# Side-chain replacements at a nanobody–isomerase interface

A protein surface crowded with acidic and basic side chains is difficult to bind, because each polar group that is buried gives up water and needs a new partner. The site examined here, two helices and their adjoining loops, mixes such groups with a few nonpolar ones. It belongs to 1-(5-phosphoribosyl)-5-[(5-phosphoribosylamino)methylideneamino] imidazole-4-carboxamide isomerase from Elusimicrobium minutum, and the binder is a 112-residue nanobody.

Target sequence: MIIFPAIDILDGKCVRLFKGDFNKTTVYENDPVKTAKDFESQGSKYLHIVDLDGAKNPLNRQSEIIKRIALETELNIQTGGGIRSEEQIKDYLDNGVSSVIVGSMAAVEPEKAKGWIKTFGKERIVLSLDVNIVNNEPFVAAYGWQGSSGKNLFDLINGYTLQGLRVLCTDISRDGALQGPNIDLYKNVLNKCPGVELQASGGVAGLNDLIKLKETGVHGVIVGKALYERKFTLREALSI

Starting binder: EVQLVESGGGLVQAGGSLRLSCVASGINIENAQMAWYRQPPGNERDWVATILNDRIAYADSVKGRFTVSRDNAKNTLYLQMNSLEPEDTATYYCWDKFNRIWGQGTLVTVSS

Predicted starting complex, target first:
Amino acid sequence: MIIFPAIDILDGKCVRLFKGDFNKTTVYENDPVKTAKDFESQGSKYLHIVDLDGAKNPLNRQSEIIKRIALETELNIQTGGGIRSEEQIKDYLDNGVSSVIVGSMAAVEPEKAKGWIKTFGKERIVLSLDVNIVNNEPFVAAYGWQGSSGKNLFDLINGYTLQGLRVLCTDISRDGALQGPNIDLYKNVLNKCPGVELQASGGVAGLNDLIKLKETGVHGVIVGKALYERKFTLREALSI
Amino acid sequence: EVQLVESGGGLVQAGGSLRLSCVASGINIENAQMAWYRQPPGNERDWVATILNDRIAYADSVKGRFTVSRDNAKNTLYLQMNSLEPEDTATYYCWDKFNRIWGQGTLVTVSS
């Protein structure tokens, strides 16, 4: 299981949002490049970056900071935030980013996302499918978590009809909350969507949560708030 | 099969210069993200310099003394090292980020 330490970038700084609320931000570091190098020095080979400026408004993308991290580290970087065009994806991939995360487009315009997977390869695209659990069913959120796509998670994943589809799934209710991950969600995705390469996100509060996630068979896990709040070290997480 | 082979290491006195070469096969270095790293004796590997397209970056410890370049016709990456100091003593590695392949390294020893 791959550990992805996370950097969320807002206004050029390392932040965390509480449940995606831009009015509930915490600043942890002024220099995202410094944070990325610190994670690398702790032994990470992977990095997850969210451009919250780009997610809020695609015209305000912080792409130069992300490209600088890619240039100055050996990290395998996956990044997203307001990706809307093939040209934006190509620009990241040509500048040392390993994979590009496609969010709302994956649910709202799945044929376009399929076209990008065909163009760039399935290893270069990660679909971010964030969910609300309504009556024990996972529904994919859209529009920066401000609305619903109306689509069931399992149907959306299986509608891609692709072996080894890379999916990042966040339970929105657990993002930044340190309340434990939704283990049953990830078990159900792996059972109902065979062949998916699944990354878990939201709710990791301790090393035992990482052990439980590893037991589910998820390919990776995004770890943010628990690292910044020092619930464990990145070195400890990488040892699981 | 991607392979990277470093050469040009050796013993040099402080203040001296060396040029390291990294010959690549199985990739085209023109479009690759290529880097130099170094591992001092008994220490972890440190980033030295990266070249990708027209973008070049250096670690603070080597800025103004080291220059990375490439010859696309020879598929070769270079590291020109000037004003060498004893703390530059290390095994120098060539690295391809996209394929995540390391060379075997070349030893540089700087005597005082």
């Amino acid at each position: 299981m791959i550990i992805f330490p996370a950097i969320d970038i807002l206004d050029g700084k390392c932040v965390r949002l509480f449940k995606g609320d831009f009015n509930k931000t915490t600043v942890y570091e002024n220099d995202p490049v410094k944070t990325a190098k610190d994670f690398e020095s702790q032994g990470s080979k992977y990095l997850h970056i969210v451009d919250l400026d780009g997610a809020k408004n695609p015209l305000n993308r912080q792409s130069e900071i992300i490209k600088r991290i890619a240039l100055e580290t050996e990290l395998n970087i996956q990044t997203g935030g307001g990706i809307r065009s093939e040209e934006q994806i190509k620009d990241y991939l040509d500048n040392g980013v390993s994979s590009v995360i496609v969010g709302s487009m994956a649910a709202v315009e799945p044929e376009k996302a399929k076209g990008w997977i065909k163009t760039f390869g399935k290893e270069r695209i990660v679909l971010s499918l964030d969910v609300n659990i309504v009556n024990n069913e996972p529904f994919v959120a859209a529009y920066g978590w401000q609305g619903s796509s109306g689509k069931n998670l399992f149907d959306l994943i299986n509608g891609y009809t692709l072996q080894g589809l890379r999916v990042l799934c966040t339970d929105i209710s657990r993002d930044g909350a340190l309340q434990g991950p939704n283990i049953d969600l990830y078990k159900n995705v792996l059972n109902k969507c065979p062949g998916v390469e699944l990354q878990a996100s939201g709710g990791v509060a301790g090393l035992n949560d990482l052990i439980k996630l590893k037991e589910t068979g998820v390919h990776g896990v995004i770890v943010g708030k628990a690292l910044y709040e020092r619930k464990f070290t990145l070195r400890e997480a990488l040892s699981i | 099969e991607v392979q990277l082979v470093e050469s040009g290491g050796g013993l040099v006195q402080a203040g001296g210069s060396l040029r390291l070469s990294c010959v690549a096969s199985g990739i085209n270095i023109e479009n690759a993200q290529m880097a130099w790293y170094r591992q001092p004796p008994g220490n972890e590997r440190d980033w030295v310099a990266t070249i990708l397209n027209d973008r070049i970056a250096y670690a603070d410890s080597v800025k103004g003394r080291f220059t990375v370049s490439r010859d696309n016709a020879k598929n070769t990456l270079y590291l020109q090292m000037n004003s060498l100091e004893p703390e530059d003593t290390a095994t120098y590695y060539c690295w391809d980020k996209f394929n995540r392949i390391w060379g075997q390294g070349t030893l540089v020893t700087v005597s005082s």

All structures, and all gains, losses and ties in binding, are computed rather than measured. Numbering is sequential along each chain and follows no antibody scheme. Each trial modifies the template, the best design up to that point, and is compared with it.

Initially, binder T50, R55 and A57 in CDR2 gather around target L71, and R55 forms a salt bridge with target E64. Binder Q33 in CDR1, Y37 in the framework, and K97 and R100 in CDR3 hydrogen-bond to the target backbone between A70 and L75.

## CDR2 and the neighbouring loops

In trial 1, L52N renders the binder more potent in its predicted binding. The CDR2 leucine rests against target N95, whereas asparagine hydrogen-bonds to the backbone of target D94. Binder F98 also gains contact with that aspartate, and binder R55 no longer holds its charge near target K67. A small amide probably suits this polar helix end better than a hydrocarbon. N52 is carried forward.

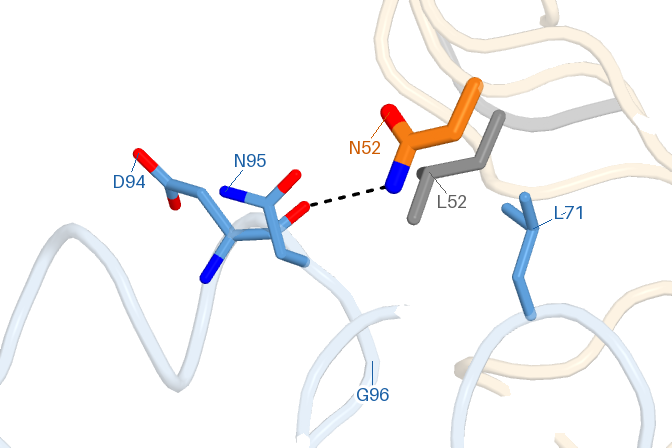
L52N is shown with target L71, D94, N95 and G96, with the old side chain gray, the new one orange and target residues blue. In every panel, a dashed line is a polar contact in that particular model; the description keeps to bonds found in a majority of the models.

In trial 2, predicted binding, given A32R, drops sharply. Neither residue at this CDR1 position makes a lasting contact with the target. Binder F98 trades target D94 for R124, but the contacts do not explain so large a loss.

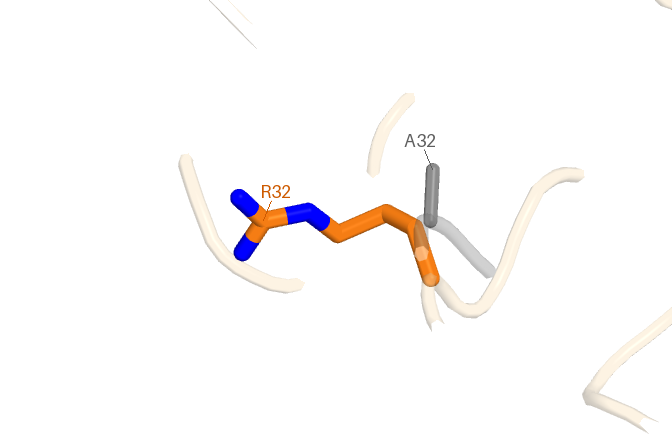
A32R is shown, with no target residue near enough to draw.

Provided R55Q and F98N are present, as in trial 3, the binder's hold is expected to loosen greatly. The pair removes both the charge facing target E64 and the aromatic ring lying against target D94. The variant cannot be placed reliably, and the loss cannot be divided between the replacements.

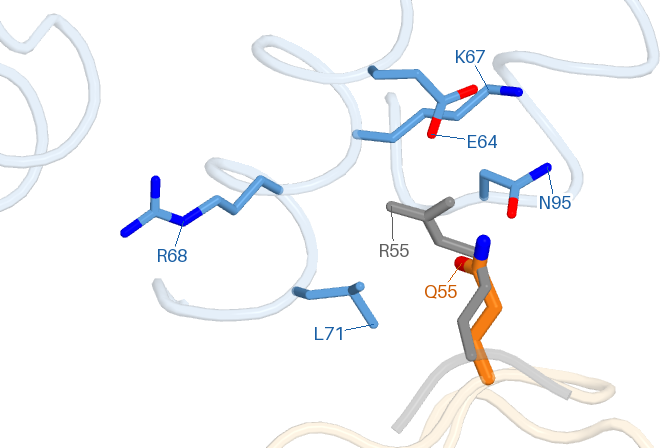
R55Q is shown with target E64, K67, R68, L71 and N95.

In trial 4, R55G alone renders the binder far less potent in the prediction, with no dependable binding geometry. Glycine can reproduce neither arginine's salt bridge to target E64 nor its packing against K67, which suggests that this template relies on them.

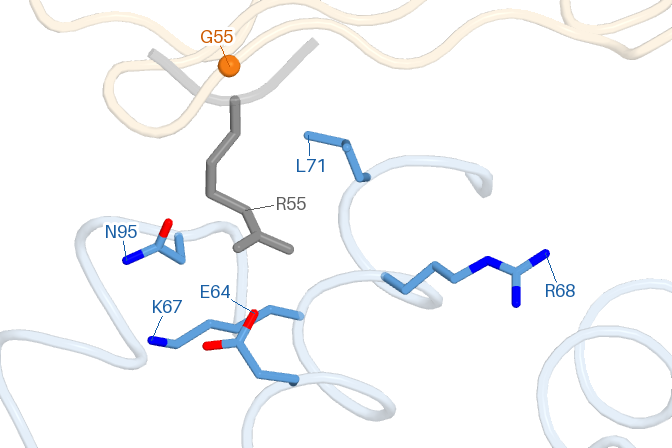
R55G is overlaid on the earlier design's pose, with target E64, K67, R68, L71 and N95.

In trial 5, computed binding, given D54V and R55G together, rises. Binder D54 has no stable partner, but valine lies against target E64 and K67 and makes a backbone hydrogen bond to R68. Binder G55 only grazes target R68 and L71. The nanobody shifts, bringing its Q33 against target D94, N95 and G96, while its W47, T50 and N52 lose their respective contacts with target E72, the L71 backbone and the D94 backbone.

Only D54V separates this variant from the previous one, so valine makes the difference when glycine is adjacent. It plausibly covers the hydrocarbon stems of the charged target side chains, where aspartate would face repulsion from target E64. Both replacements enter the template.

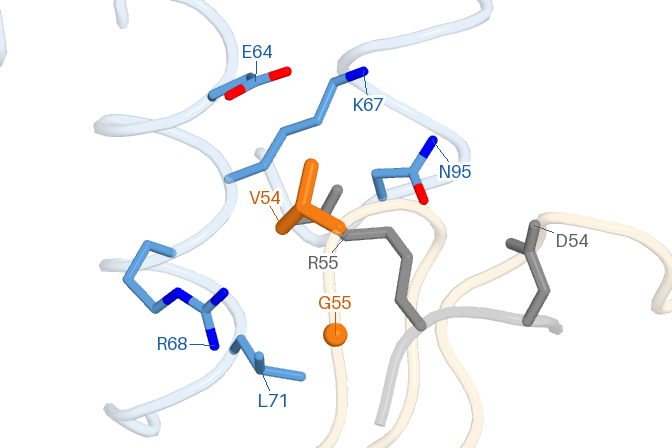
D54V and R55G are shown with target E64, K67, R68, L71 and N95.

## The surface between target K67 and N95

With N52L present in trial 6, the modelled hold loosens greatly, and no credible pose emerges. In the shifted template, binder N52 hydrogen-bonds to the backbones of target K67 and N95 and sits against L71 and N95, bridging the two helices. Leucine is similar in size but cannot form these bonds, a likely reason for the loss.

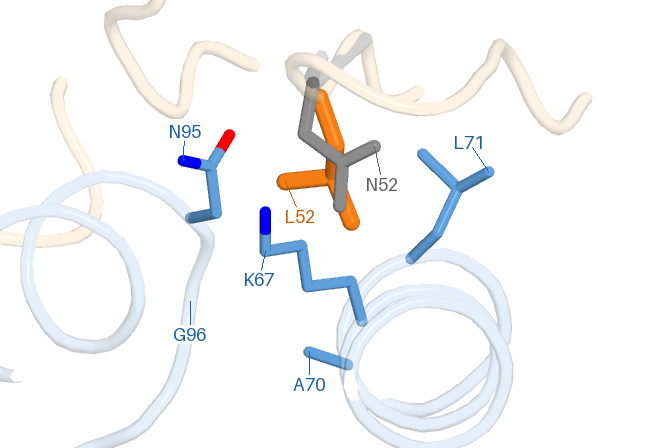
N52L is overlaid on the earlier design's pose, with target K67, A70, L71, N95 and G96.

In trial 7, N52Y is predicted to render the binder far less potent, and its placement is uncertain. Tyrosine can hydrogen-bond, but its hydroxyl lies beyond a bulky ring, probably too far out to replace the short amide between the helices.

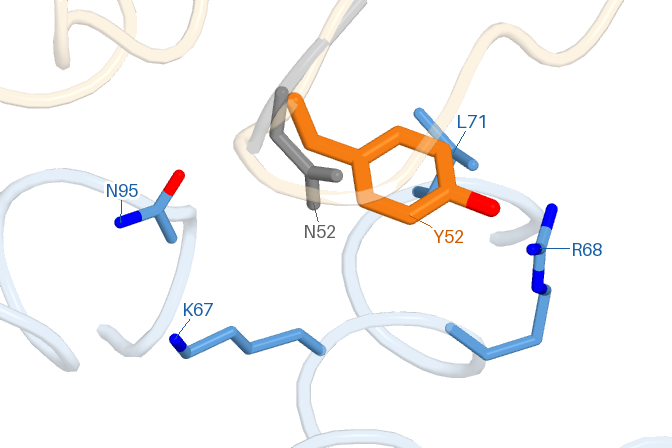
N52Y is overlaid on the earlier design's pose, with target K67, R68, L71 and N95.

In trial 8, expected binding, given A32G and V54D, drops steeply, leaving no trustworthy pose. Binder A32 only brushes target D94, whereas V54 lies against target E64 and K67. An unfavorable aspartate beside binder G55 would agree with trial 4, although the added glycine may also contribute.

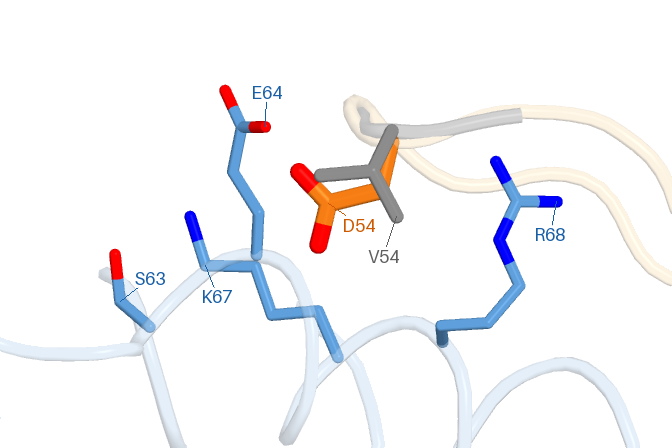
V54D is overlaid on the earlier design's pose, with target S63, E64, K67 and R68.

Provided G55K is present, in trial 9, the hold is predicted to loosen greatly. Unlike glycine, lysine forms a salt bridge with target E64 and packs against L71. However, the nanobody moves: framework Y37 and W47 regain contacts with target E74 and E72, while binder Q33 leaves target D94, N95 and G96. The exposed salt bridge may be worth less than the arrangement it displaces.

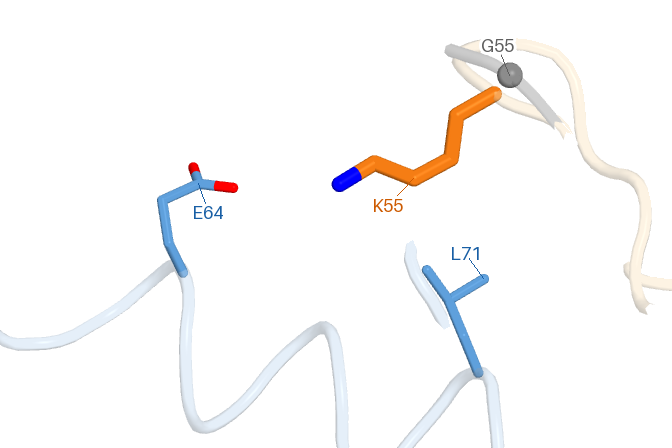
G55K is shown with target E64 and L71, the old binder being overlaid on the new pose.

## CDR1 and CDR2 along the helices

In trial 10, A32R renders the binder more potent in its computed binding. Where alanine scarcely reaches target D94, arginine forms a salt bridge with it, and other contacts are unchanged. The same replacement finds no partner in trial 2, so its value appears to depend on the intervening shift in pose. R32 joins the template.

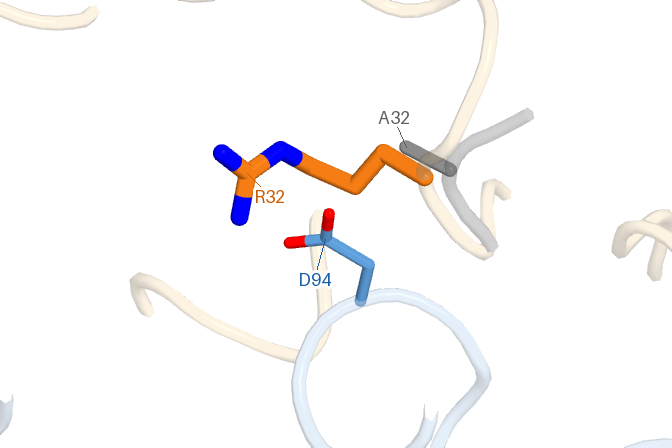
A32R is shown with target D94.

In trial 11, modelled binding, given N52L and V54D, drops sharply. Restoring these two starting residues removes the amide that links the target helices and the valine that covers target E64 and K67. No reliable complex results, and this trial alone cannot separate the two effects.

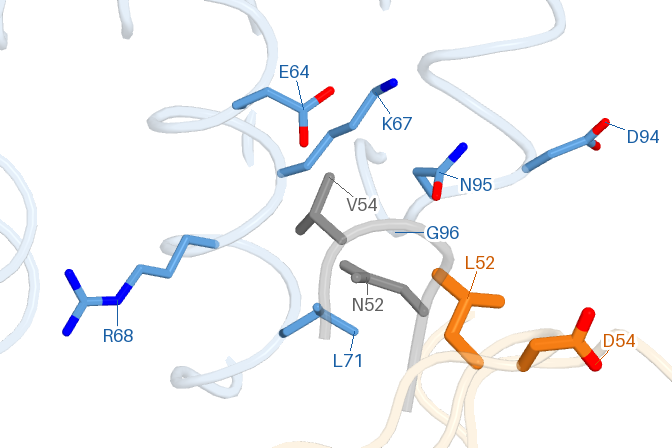
N52L and V54D are shown with target E64, K67, R68, L71, D94, N95 and G96.

With only N52L present, in trial 12, the predicted hold again loosens greatly and the pose is unresolved. This replacement is therefore enough for a large loss even with binder V54 retained. The salt bridge from binder R32 apparently cannot compensate for the missing bonds to the backbones of target K67 and N95.

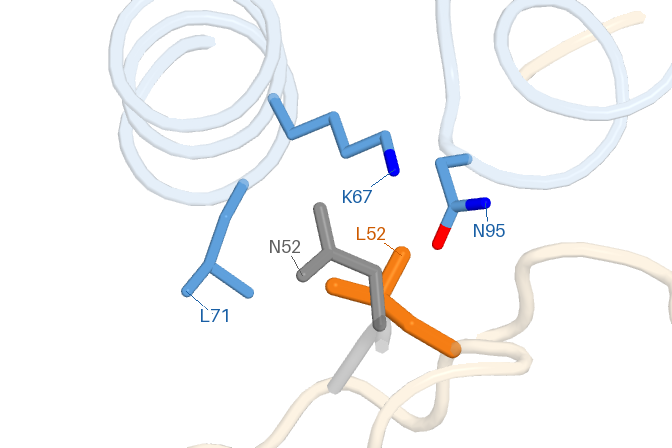
N52L is shown with target K67, L71 and N95.

In trial 13, V54Y is expected to render the binder less potent. Tyrosine keeps valine's contacts with target E64 and K67 and extends to R68 and L71. Yet binder N52 loses its hydrogen bond to the target N95 backbone, and binder A57 leaves target E72. The larger ring seems to gain surface at the expense of its neighbours' fit.

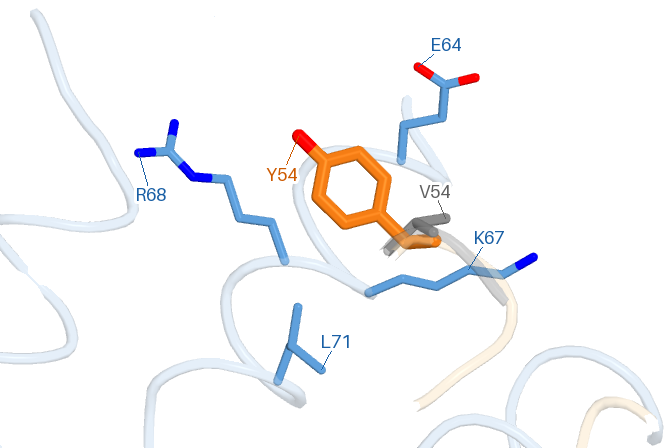
V54Y is shown with target E64, K67, R68 and L71.

In trial 14, predicted binding, given N53L, drops. This CDR2 asparagine hydrogen-bonds to target K67 and D91 and rests against N95. Leucine retains only the bond from its own backbone to target N95, and binder F98 loses its packing against target R124. An amide can accept a hydrogen bond from lysine and donate one to aspartate, which probably explains the preference.

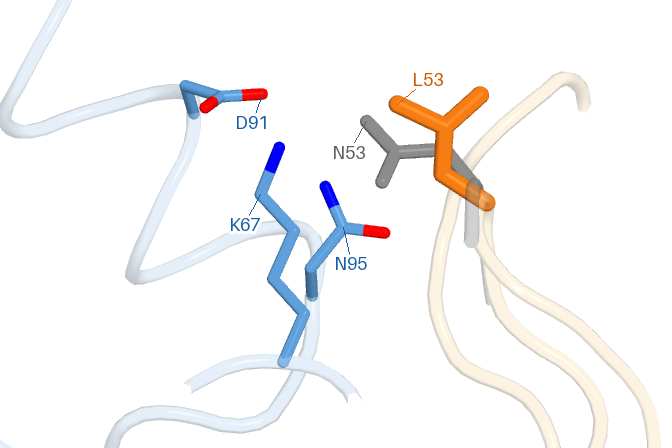
N53L is shown with target K67, D91 and N95.

Provided N53W is present, in trial 15, the computed hold loosens greatly. Tryptophan reaches target E64 and keeps the backbone bond to N95, but it too gives up the bonds to target K67 and D91. Extra packing appears to be a poor substitute, and bulk may account for the heavier penalty than with leucine.

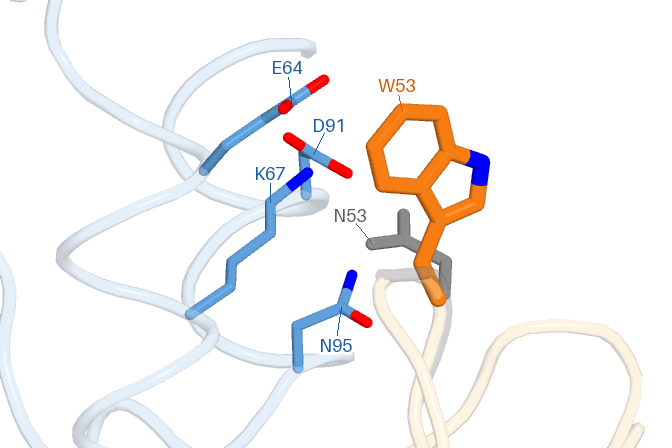
N53W is shown with target E64, K67, D91 and N95.

## Packing at target L93 and L71

In trial 16, F98P renders the binder neither clearly more nor less potent in the prediction. Like phenylalanine, proline at this CDR3 position touches target L93 and keeps a backbone hydrogen bond to R124, although its other packing partner changes from target R124 to D94. Binder K97 loses its bonds to the backbones of target L75 and G96, while binder N53 gains packing against target K67. The aromatic ring seems dispensable, but the template keeps F98.

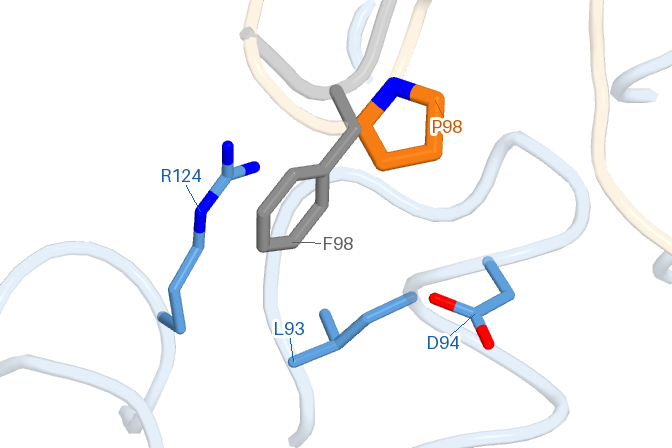
F98P is shown with target L93, D94 and R124.

In trial 17, expected binding, given T50S, stays about level. Threonine at this CDR2 position sits against target L71, which serine, one methyl group smaller, hardly reaches. Binder K97 also loses its bond to the target L75 backbone. Neither contact appears decisive, and T50 is retained.

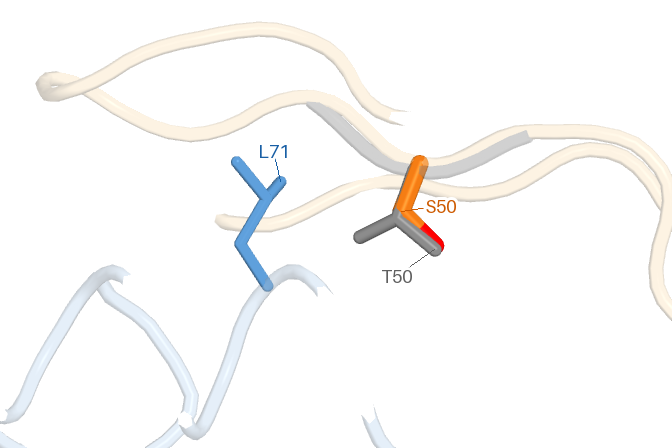
T50S is shown with target L71.

## The assembled interface

The best design comes from trial 10 and carries A32R, L52N, D54V and R55G. It is predicted to bind far better than the starting nanobody, and its interface is modelled with confidence.

Final binder: EVQLVESGGGLVQAGGSLRLSCVASGINIENRQMAWYRQPPGNERDWVATINNVGIAYADSVKGRFTVSRDNAKNTLYLQMNSLEPEDTATYYCWDKFNRIWGQGTLVTVSS

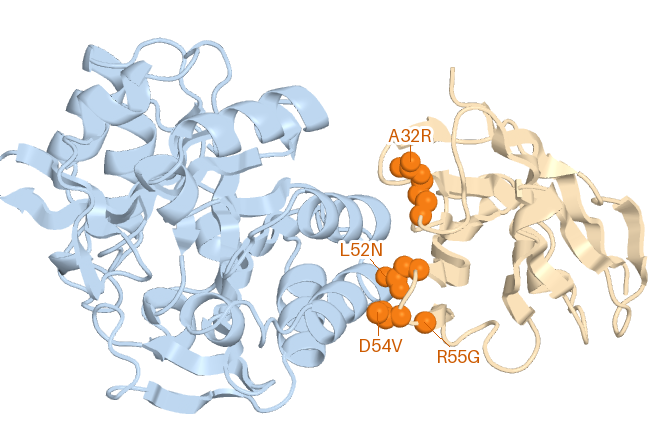
The whole final complex is shown with the target pale blue, the binder pale orange and the side chains that differ from the start as orange spheres.

The predictions favor compact amides at the centre of this interface: binder N52 for the backbones of target K67 and N95, and binder N53 for target K67 and D91. Beside them, they favor a modest nonpolar side chain, binder V54, against target E64 and K67, paired with glycine at binder position 55. In the resulting pose, binder R32 supplies a long, positive partner for target D94. Binder Q33, Y37 and K97 add hydrogen bonds but are untested by replacement, while binder positions 50 and 98 tolerate serine and proline, respectively.

The choices to avoid in this pose are leucine or large aromatics at binder positions 52 and 53, tyrosine or aspartate at 54, and lysine at 55. These preferences depend on context: R55G is favored only alongside D54V, and A32R only once target D94 is within reach.